Q: The site is a mostly helical surface where leucines lie among acidic and polar side chains. How does a binder cover the greasy parts while satisfying their polar neighbors? The target is a winged helix-turn-helix transcriptional regulator from Methanocorpusculaceae, possibly just one domain of it.

Target sequence: MHPAHPSRKSGQNNQRVSALPNLITAYLQENPGAQLYKIVEAVSASRGAVTYQLRTMTAKGVIKVHEETGCRRYYLHSFEYAKDTAVLQIFLENETKSDIIDNLQKTPGLSRKELAARIGIPENTLYRHIAALSDAGILKRKRDGHRWLYTIAEKTETELQ

Starting nanobody: QVQLQESGGGLVQAGESLRLSCAASGGIFSFYNMGWFRQAPGKEREFVASISRSGSTEYAMDFVKGRFTISRDNSKNTLYLQMNSLKPEDTAVYYCAAYIGSRGLNNPEQYYYWGQGTQVTVSS

A: We can compare each step's swaps with the reference, the best design so far. All structures and binding effects here are computed, and none has been checked by experiment. Numbering runs sequentially along each chain, without an antibody scheme.

Q: In the binder, Phe31 of CDR1 nestles against the target's Thr85, Leu88, Gln89, Leu92 and Leu160. Ser102 of CDR3 touches target Glu95 and hydrogen-bonds to Ser98 and Asp99. Give me a call on Phe31Ile + Ser102Gly: keep, cut, or indifferent?

A: Cut; predicted binding worsens sharply. No reliable pose emerges. Losing either the ring or the hydroxyl could be responsible.

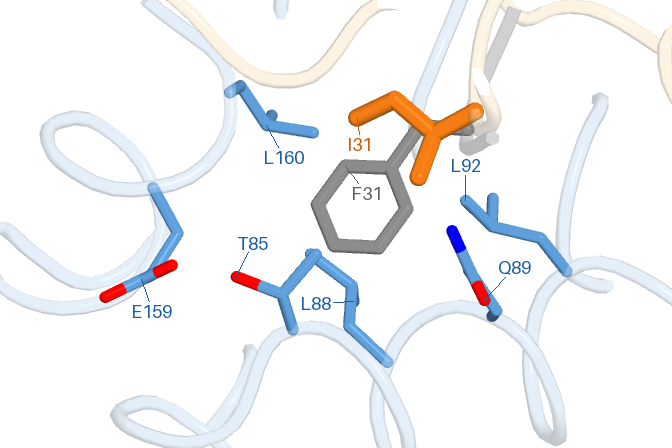
Phe31Ile near target Leu88, Leu92 and Leu160, with the old side chain gray, the new one orange and target residues blue. Here and below, any dashes link polar atoms that lie close in one sampled model; only those that persist from model to model count as bonds in the text.

Q: Binder Ser30 hydrogen-bonds to target Gln89, and binder Ile100 rests on target Leu160. What happens with Ser30Gly + Ile100Leu?

A: Binding probably stays level, so the reference stands. Gly30 retains only the backbone bond, while Leu100 adds target Leu92 and Asp102, bonding to the latter through its backbone. Gains and losses may cancel.

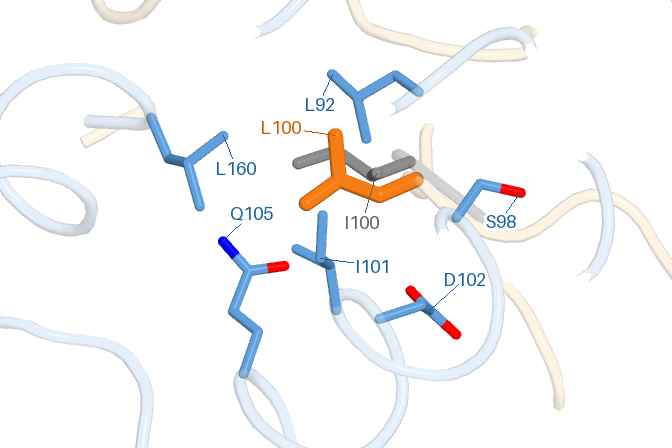
Ile100Leu near target Leu92, Asp102 and Leu160.

Q: Consider Phe31Pro + Ser102Thr, replacing the ring on the target's leucines and the serine by its Ser98 and Asp99. Does that raise, lower, or preserve binding?

A: It lowers predicted binding greatly, leaving no trustworthy pose. Threonine keeps a hydroxyl but adds a branch, and proline may distort CDR1 besides removing the ring.

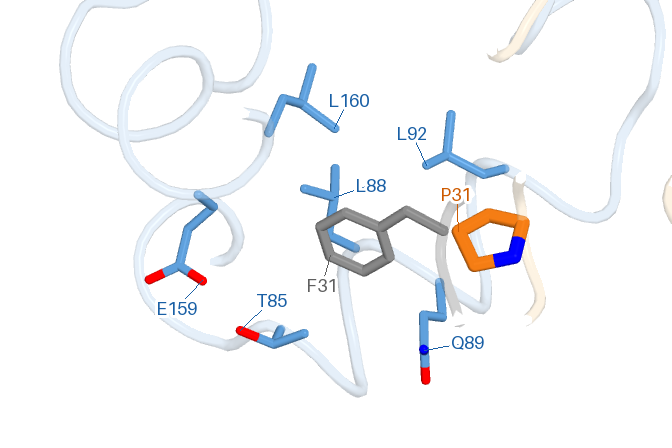
Phe31Pro near target Leu88, Leu92 and Leu160.

Q: Is binding better after Phe31Asn alone, on that same leucine patch?

A: No, it's predicted to be far worse, and the binder cannot be placed with confidence. This isolates position 31: a small polar amide presumably cannot replace a broad nonpolar ring.

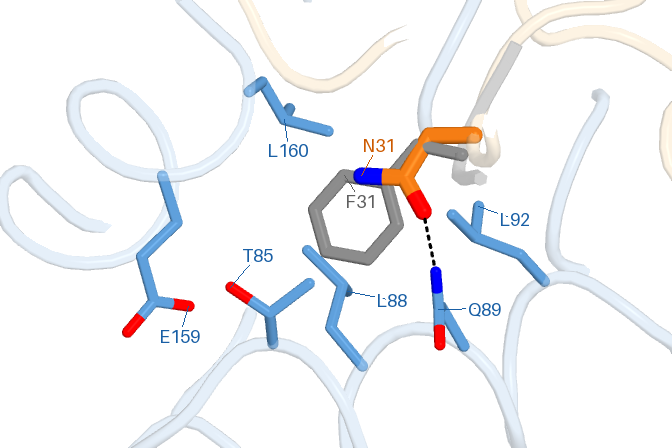
Phe31Asn near target Leu88, Gln89 and Leu92.

Q: Your call on Phe31Leu + Gly101Tyr? The side chain facing the leucines stays greasy, and binder Gly101 only grazes target Ser98, Asp99 and Asp102.

A: Cut; modelled binding falls steeply, with no dependable pose. Leucine may cover the patch poorly, tyrosine may crowd the helix, or both.

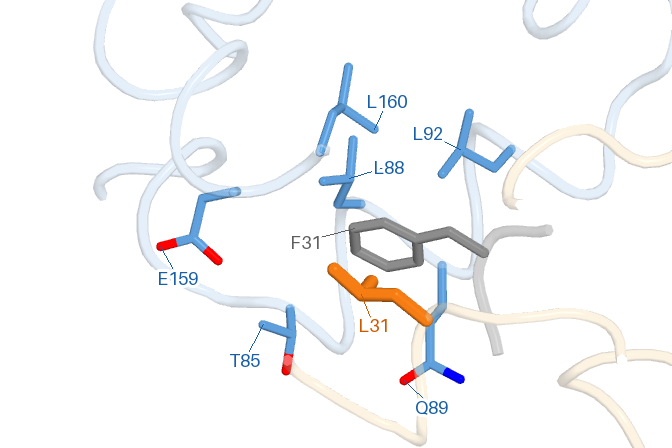
Phe31Leu near target Leu88, Leu92 and Leu160.

Q: In CDR3, Ile100 touches target Leu160 and Arg103 forms a salt bridge with target Asp99. What happens when the binder carries Ile100Val + Arg103Lys?

A: Binding probably improves, and this becomes the reference. Val100 sits against target Ile101 and Asp102, while Lys103 trades the salt bridge for a hydrogen bond to the target's Ile119 backbone. Binder Ser102 switches its side-chain bond from Ser98 to Asp99. The loop may seat better, though neither swap can claim that alone.

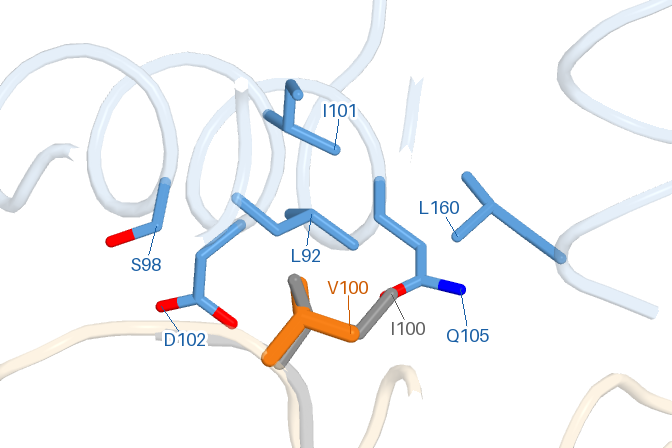
Ile100Val near target Ile101, Asp102 and Leu160.

Q: Consider Phe31Trp, where the current ring touches target Glu159 as well as the leucine patch. Does it raise, lower, or preserve binding?

A: Lowers it, in the prediction. Tryptophan meets the same residues, so the contacts don't explain the loss. Perhaps phenylalanine matches the patch's shape better.

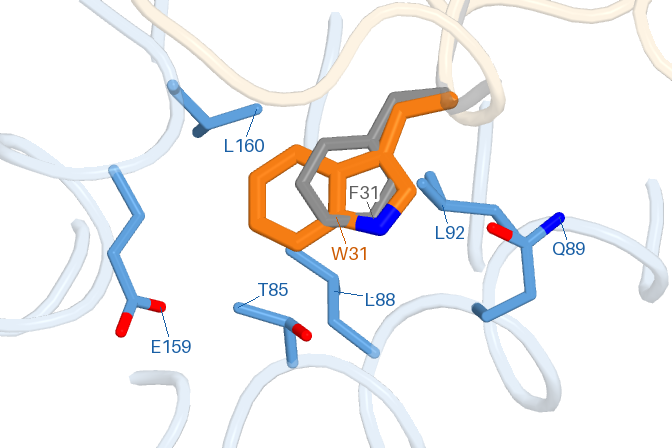
Phe31Trp near target Leu92, Glu159 and Leu160.

Q: Glu58 in CDR2 has no lasting target contact, and binder Lys103 bonds to the target's Ile119 backbone. Is binding better after Glu58Arg + Lys103Arg, or not?

A: Not; it's computed to be worse. Arg103 leans on target Asp99 without the Ile119 bond, and binder Ser102 returns to Ser98. Arg58 finds no steady partner, although its reversed charge could still matter.

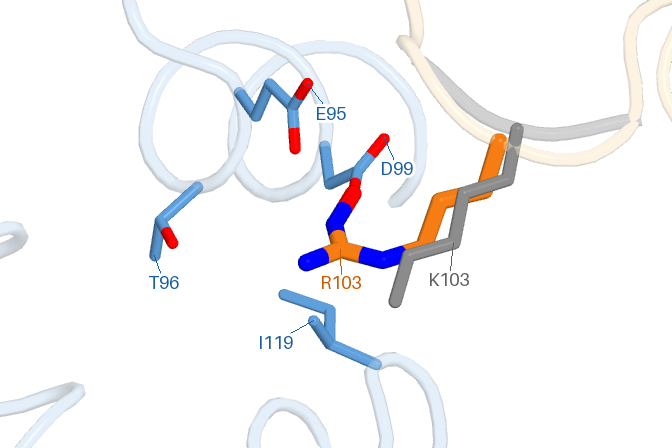
Lys103Arg near target Asp99 and Ile119.

Q: Binder Tyr99 skims target Asp102 and Lys106, while binder Ser102 touches Glu95 and bonds to Asp99. Tyr99Asn + Ser102Leu: keep, cut, or indifferent?

A: Cut; expected binding is much worse, even though Asn99 gains hydrogen bonds to Asp102 and Lys106. Leu102 loses the side-chain bond to Asp99. A greasy group between acids may be costly, as may losing the tyrosine ring.

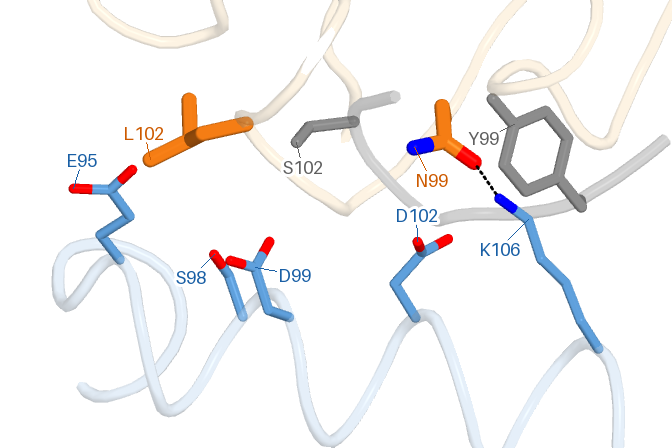
Tyr99Asn + Ser102Leu near target Glu95, Asp99, Asp102 and Lys106.

Q: What happens with Lys103Arg + Tyr112Arg? The lysine bonds to target Ile119, and Tyr112 of CDR3 lies against target Gln105 and Lys106, hydrogen-bonding to the Gln105 backbone.

A: Binding probably stays level, and the reference is unchanged. Arg103 regains the Asp99 salt bridge. Arg112 holds Gln105 but leaves Lys106, possibly through charge repulsion, so the effects may offset each other.

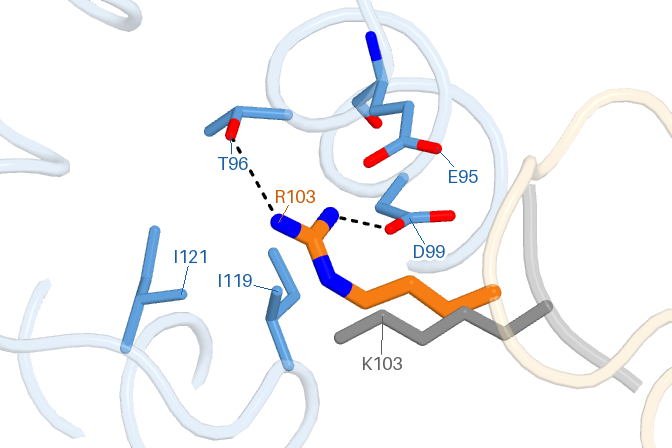
Lys103Arg near target Glu95, Asp99 and Ile119.

Q: Consider Gly27Ala + Tyr112His. Gly27 of CDR1 brushes the target's terminal Glu159, Leu160 and Gln161, and the tyrosine covers Gln105 and Lys106. Is binding raised, lowered, or preserved?

A: Lowered, by prediction. Ala27 remains a glancing contact, and His112 keeps the packing but loses the Gln105 hydrogen bond. Histidine may cover that surface less well, or the loop may need glycine's flexibility.

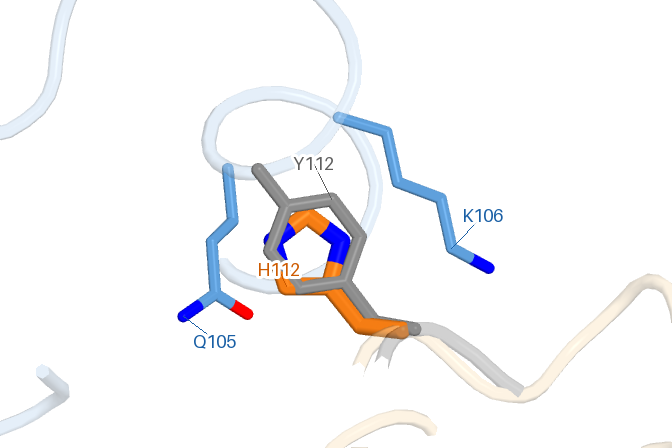
Tyr112His near target Gln105 and Lys106.

Q: Ile28 of CDR1 rests on target Thr85. Is binding better after Ile28Thr?

A: Better, yes, as modelled, and it joins the reference. Thr28 hydrogen-bonds to the target's Glu159 backbone through both its own backbone and its hydroxyl, which plausibly fastens CDR1 to the end of the target chain.

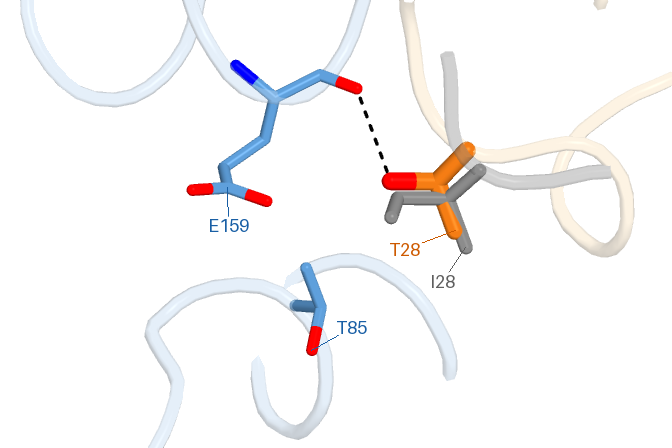
Ile28Thr near target Thr85 and Glu159.

Q: Binder Gly27 now pairs backbone to backbone with target Gln161, beside Thr28's bonds to Glu159. Your call on Gly27Phe + Thr28Ile?

A: Cut; predicted binding drops heavily. Phe27 merely lies against Gln161, Ile28 hardly reaches the target, and binder Phe31 loses Glu159. Nonpolar bulk apparently cannot replace the backbone pairing.

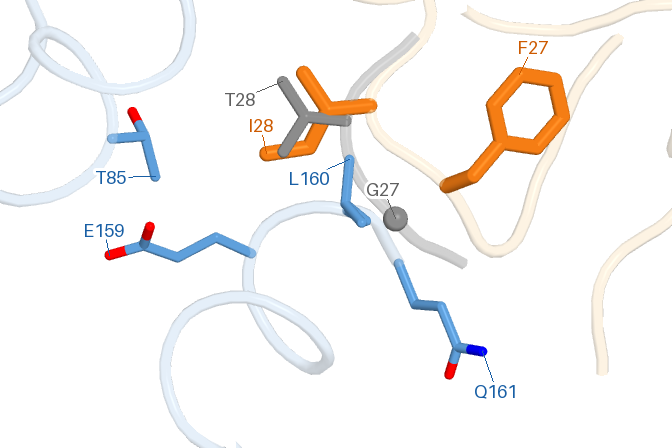
Gly27Phe + Thr28Ile near target Glu159, Leu160 and Gln161.

Q: Gly26 of CDR1 just brushes target Gln161, and binder Tyr112 still covers Gln105 and Lys106. What happens with Gly26Leu + Tyr112Val?

A: Binding probably deteriorates. Leu26 gains nothing, Val112 touches only Lys106, and binder Thr28 loses its hydroxyl bond to Glu159. Valine may be too short, or leucine may disturb CDR1.

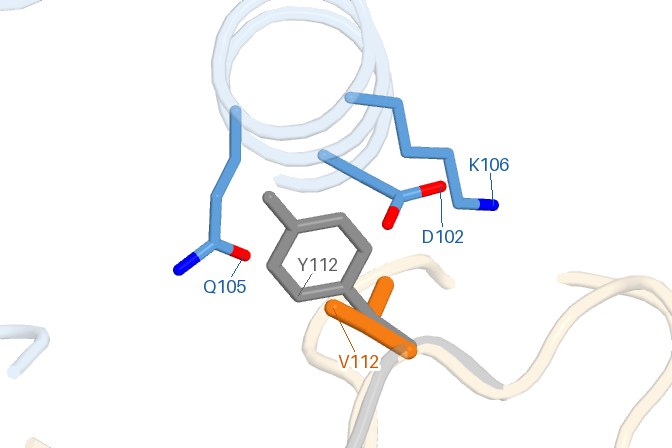
Tyr112Val near target Gln105 and Lys106.

Q: Consider Ser30Gly + Lys103Arg, changing the partners of target Gln89 and Ile119. Does it raise, lower, or preserve binding?

A: It's expected to lower it. Arg103 keeps the Ileucine backbone bond at target position 119, but Gly30 lacks the side-chain bond to Gln89, and binder Ser102 turns its hydroxyl from Asp99 to Ser98. Either change could contribute.

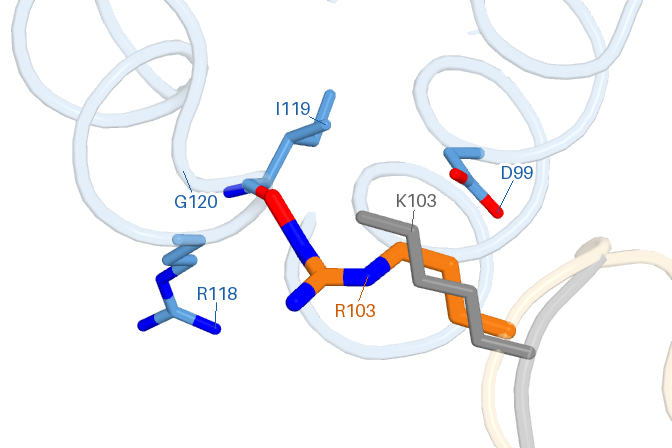
Lys103Arg near target Asp99, Arg118 and Ile119.

Q: Is binding better after Ser30Lys alone? The serine holds target Gln89 through backbone and side chain.

A: No, the prediction is worse. Lys30 still hydrogen-bonds to Gln89, but the backbone bond goes, and binder Phe31 loses target Leu160. The longer side chain may nudge CDR1 out of place.

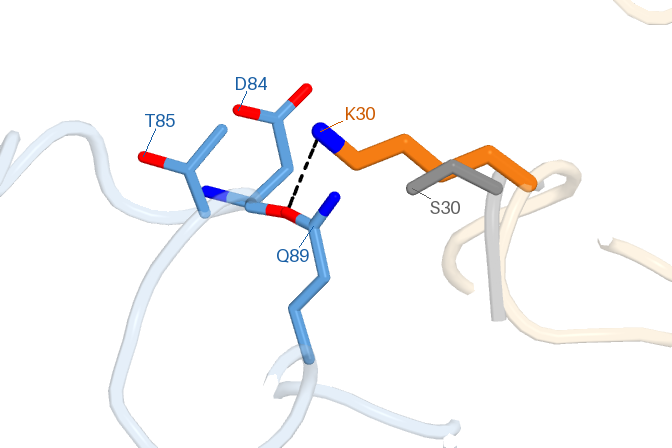
Ser30Lys near target Asp84, Thr85 and Gln89.

Q: In CDR3, Glu109 has no stable target partner, while Tyr112 bonds to target Gln105 and touches Lys106. Glu109Asp + Tyr112Leu: keep, cut, or indifferent?

A: Keep; predicted binding improves, giving a new reference. Leu112 lies against both Gln105 and Lys106 without the hydrogen bond, and binder Arg53 gains a bond to target Ser98. Leucine may suit the carbon stems of those polar side chains. Asp109 makes no steady contact, but could help indirectly.

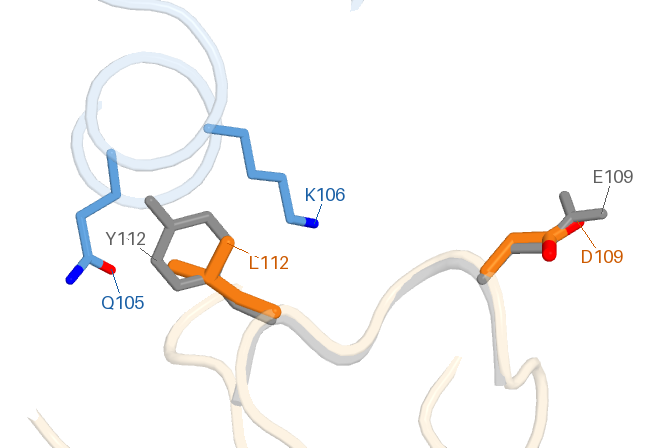
Glu109Asp + Tyr112Leu with target Gln105 and Lys106.

Q: What happens with Gly27Leu + Tyr99Glu? The glycine pairs with the target's Gln161 backbone, and the tyrosine skims its Asp102 and Lys106.

A: Binding probably deteriorates severely, with no credible pose to inspect. Bulk at position 27 might disrupt the pairing, and Glu99 might repel target Asp102.

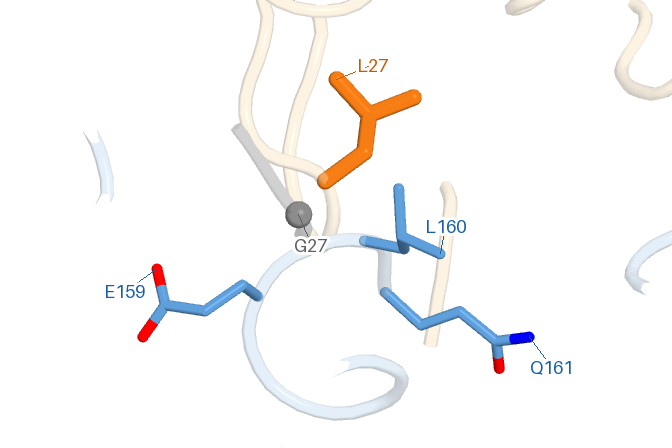
Gly27Leu laid onto the earlier design's pose, near target Glu159, Leu160 and Gln161.

Q: Which design comes out best overall?

A: The one carrying Ile28Thr + Ile100Val + Arg103Lys + Glu109Asp + Tyr112Leu. It is predicted to bind far better than the start, with a confidently modelled interface.

Its sequence: QVQLQESGGGLVQAGESLRLSCAASGGTFSFYNMGWFRQAPGKEREFVASISRSGSTEYAMDFVKGRFTISRDNSKNTLYLQMNSLKPEDTAVYYCAAYVGSKGLNNPDQYLYWGQGTQVTVSS

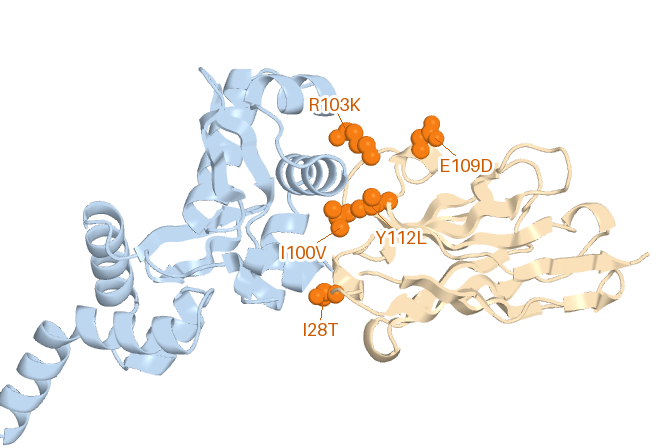
The final complex, with the target pale blue, the binder pale orange and side chains that differ from the start as orange spheres.

Q: So what does this target want from a binder?

A: In CDR1, the predictions favor phenylalanine at 31 on the target's Leu88, Leu92 and Leu160. Around it they favor small hydrogen-bonding residues: Gly27 and Thr28 along the target's terminal backbone, and Ser30 at its Gln89. Single swaps support the choices at 28, 30 and 31. Binder Tyr32 and Arg53 add hydrogen bonds but are never varied.

The CDR3 evidence comes from paired swaps and is less certain. The favored combination has compact Val100 against target Ile101 and Asp102, Ser102's hydroxyl at target Asp99, lysine at 103, and Leu112 spanning target Gln105 and Lys106.

The predictions argue against replacing Phe31, even with tryptophan, and against lysine at 30. More tentatively, they disfavor enlarging binder glycines 26, 27 and 101 or replacing Tyr99 and Ser102.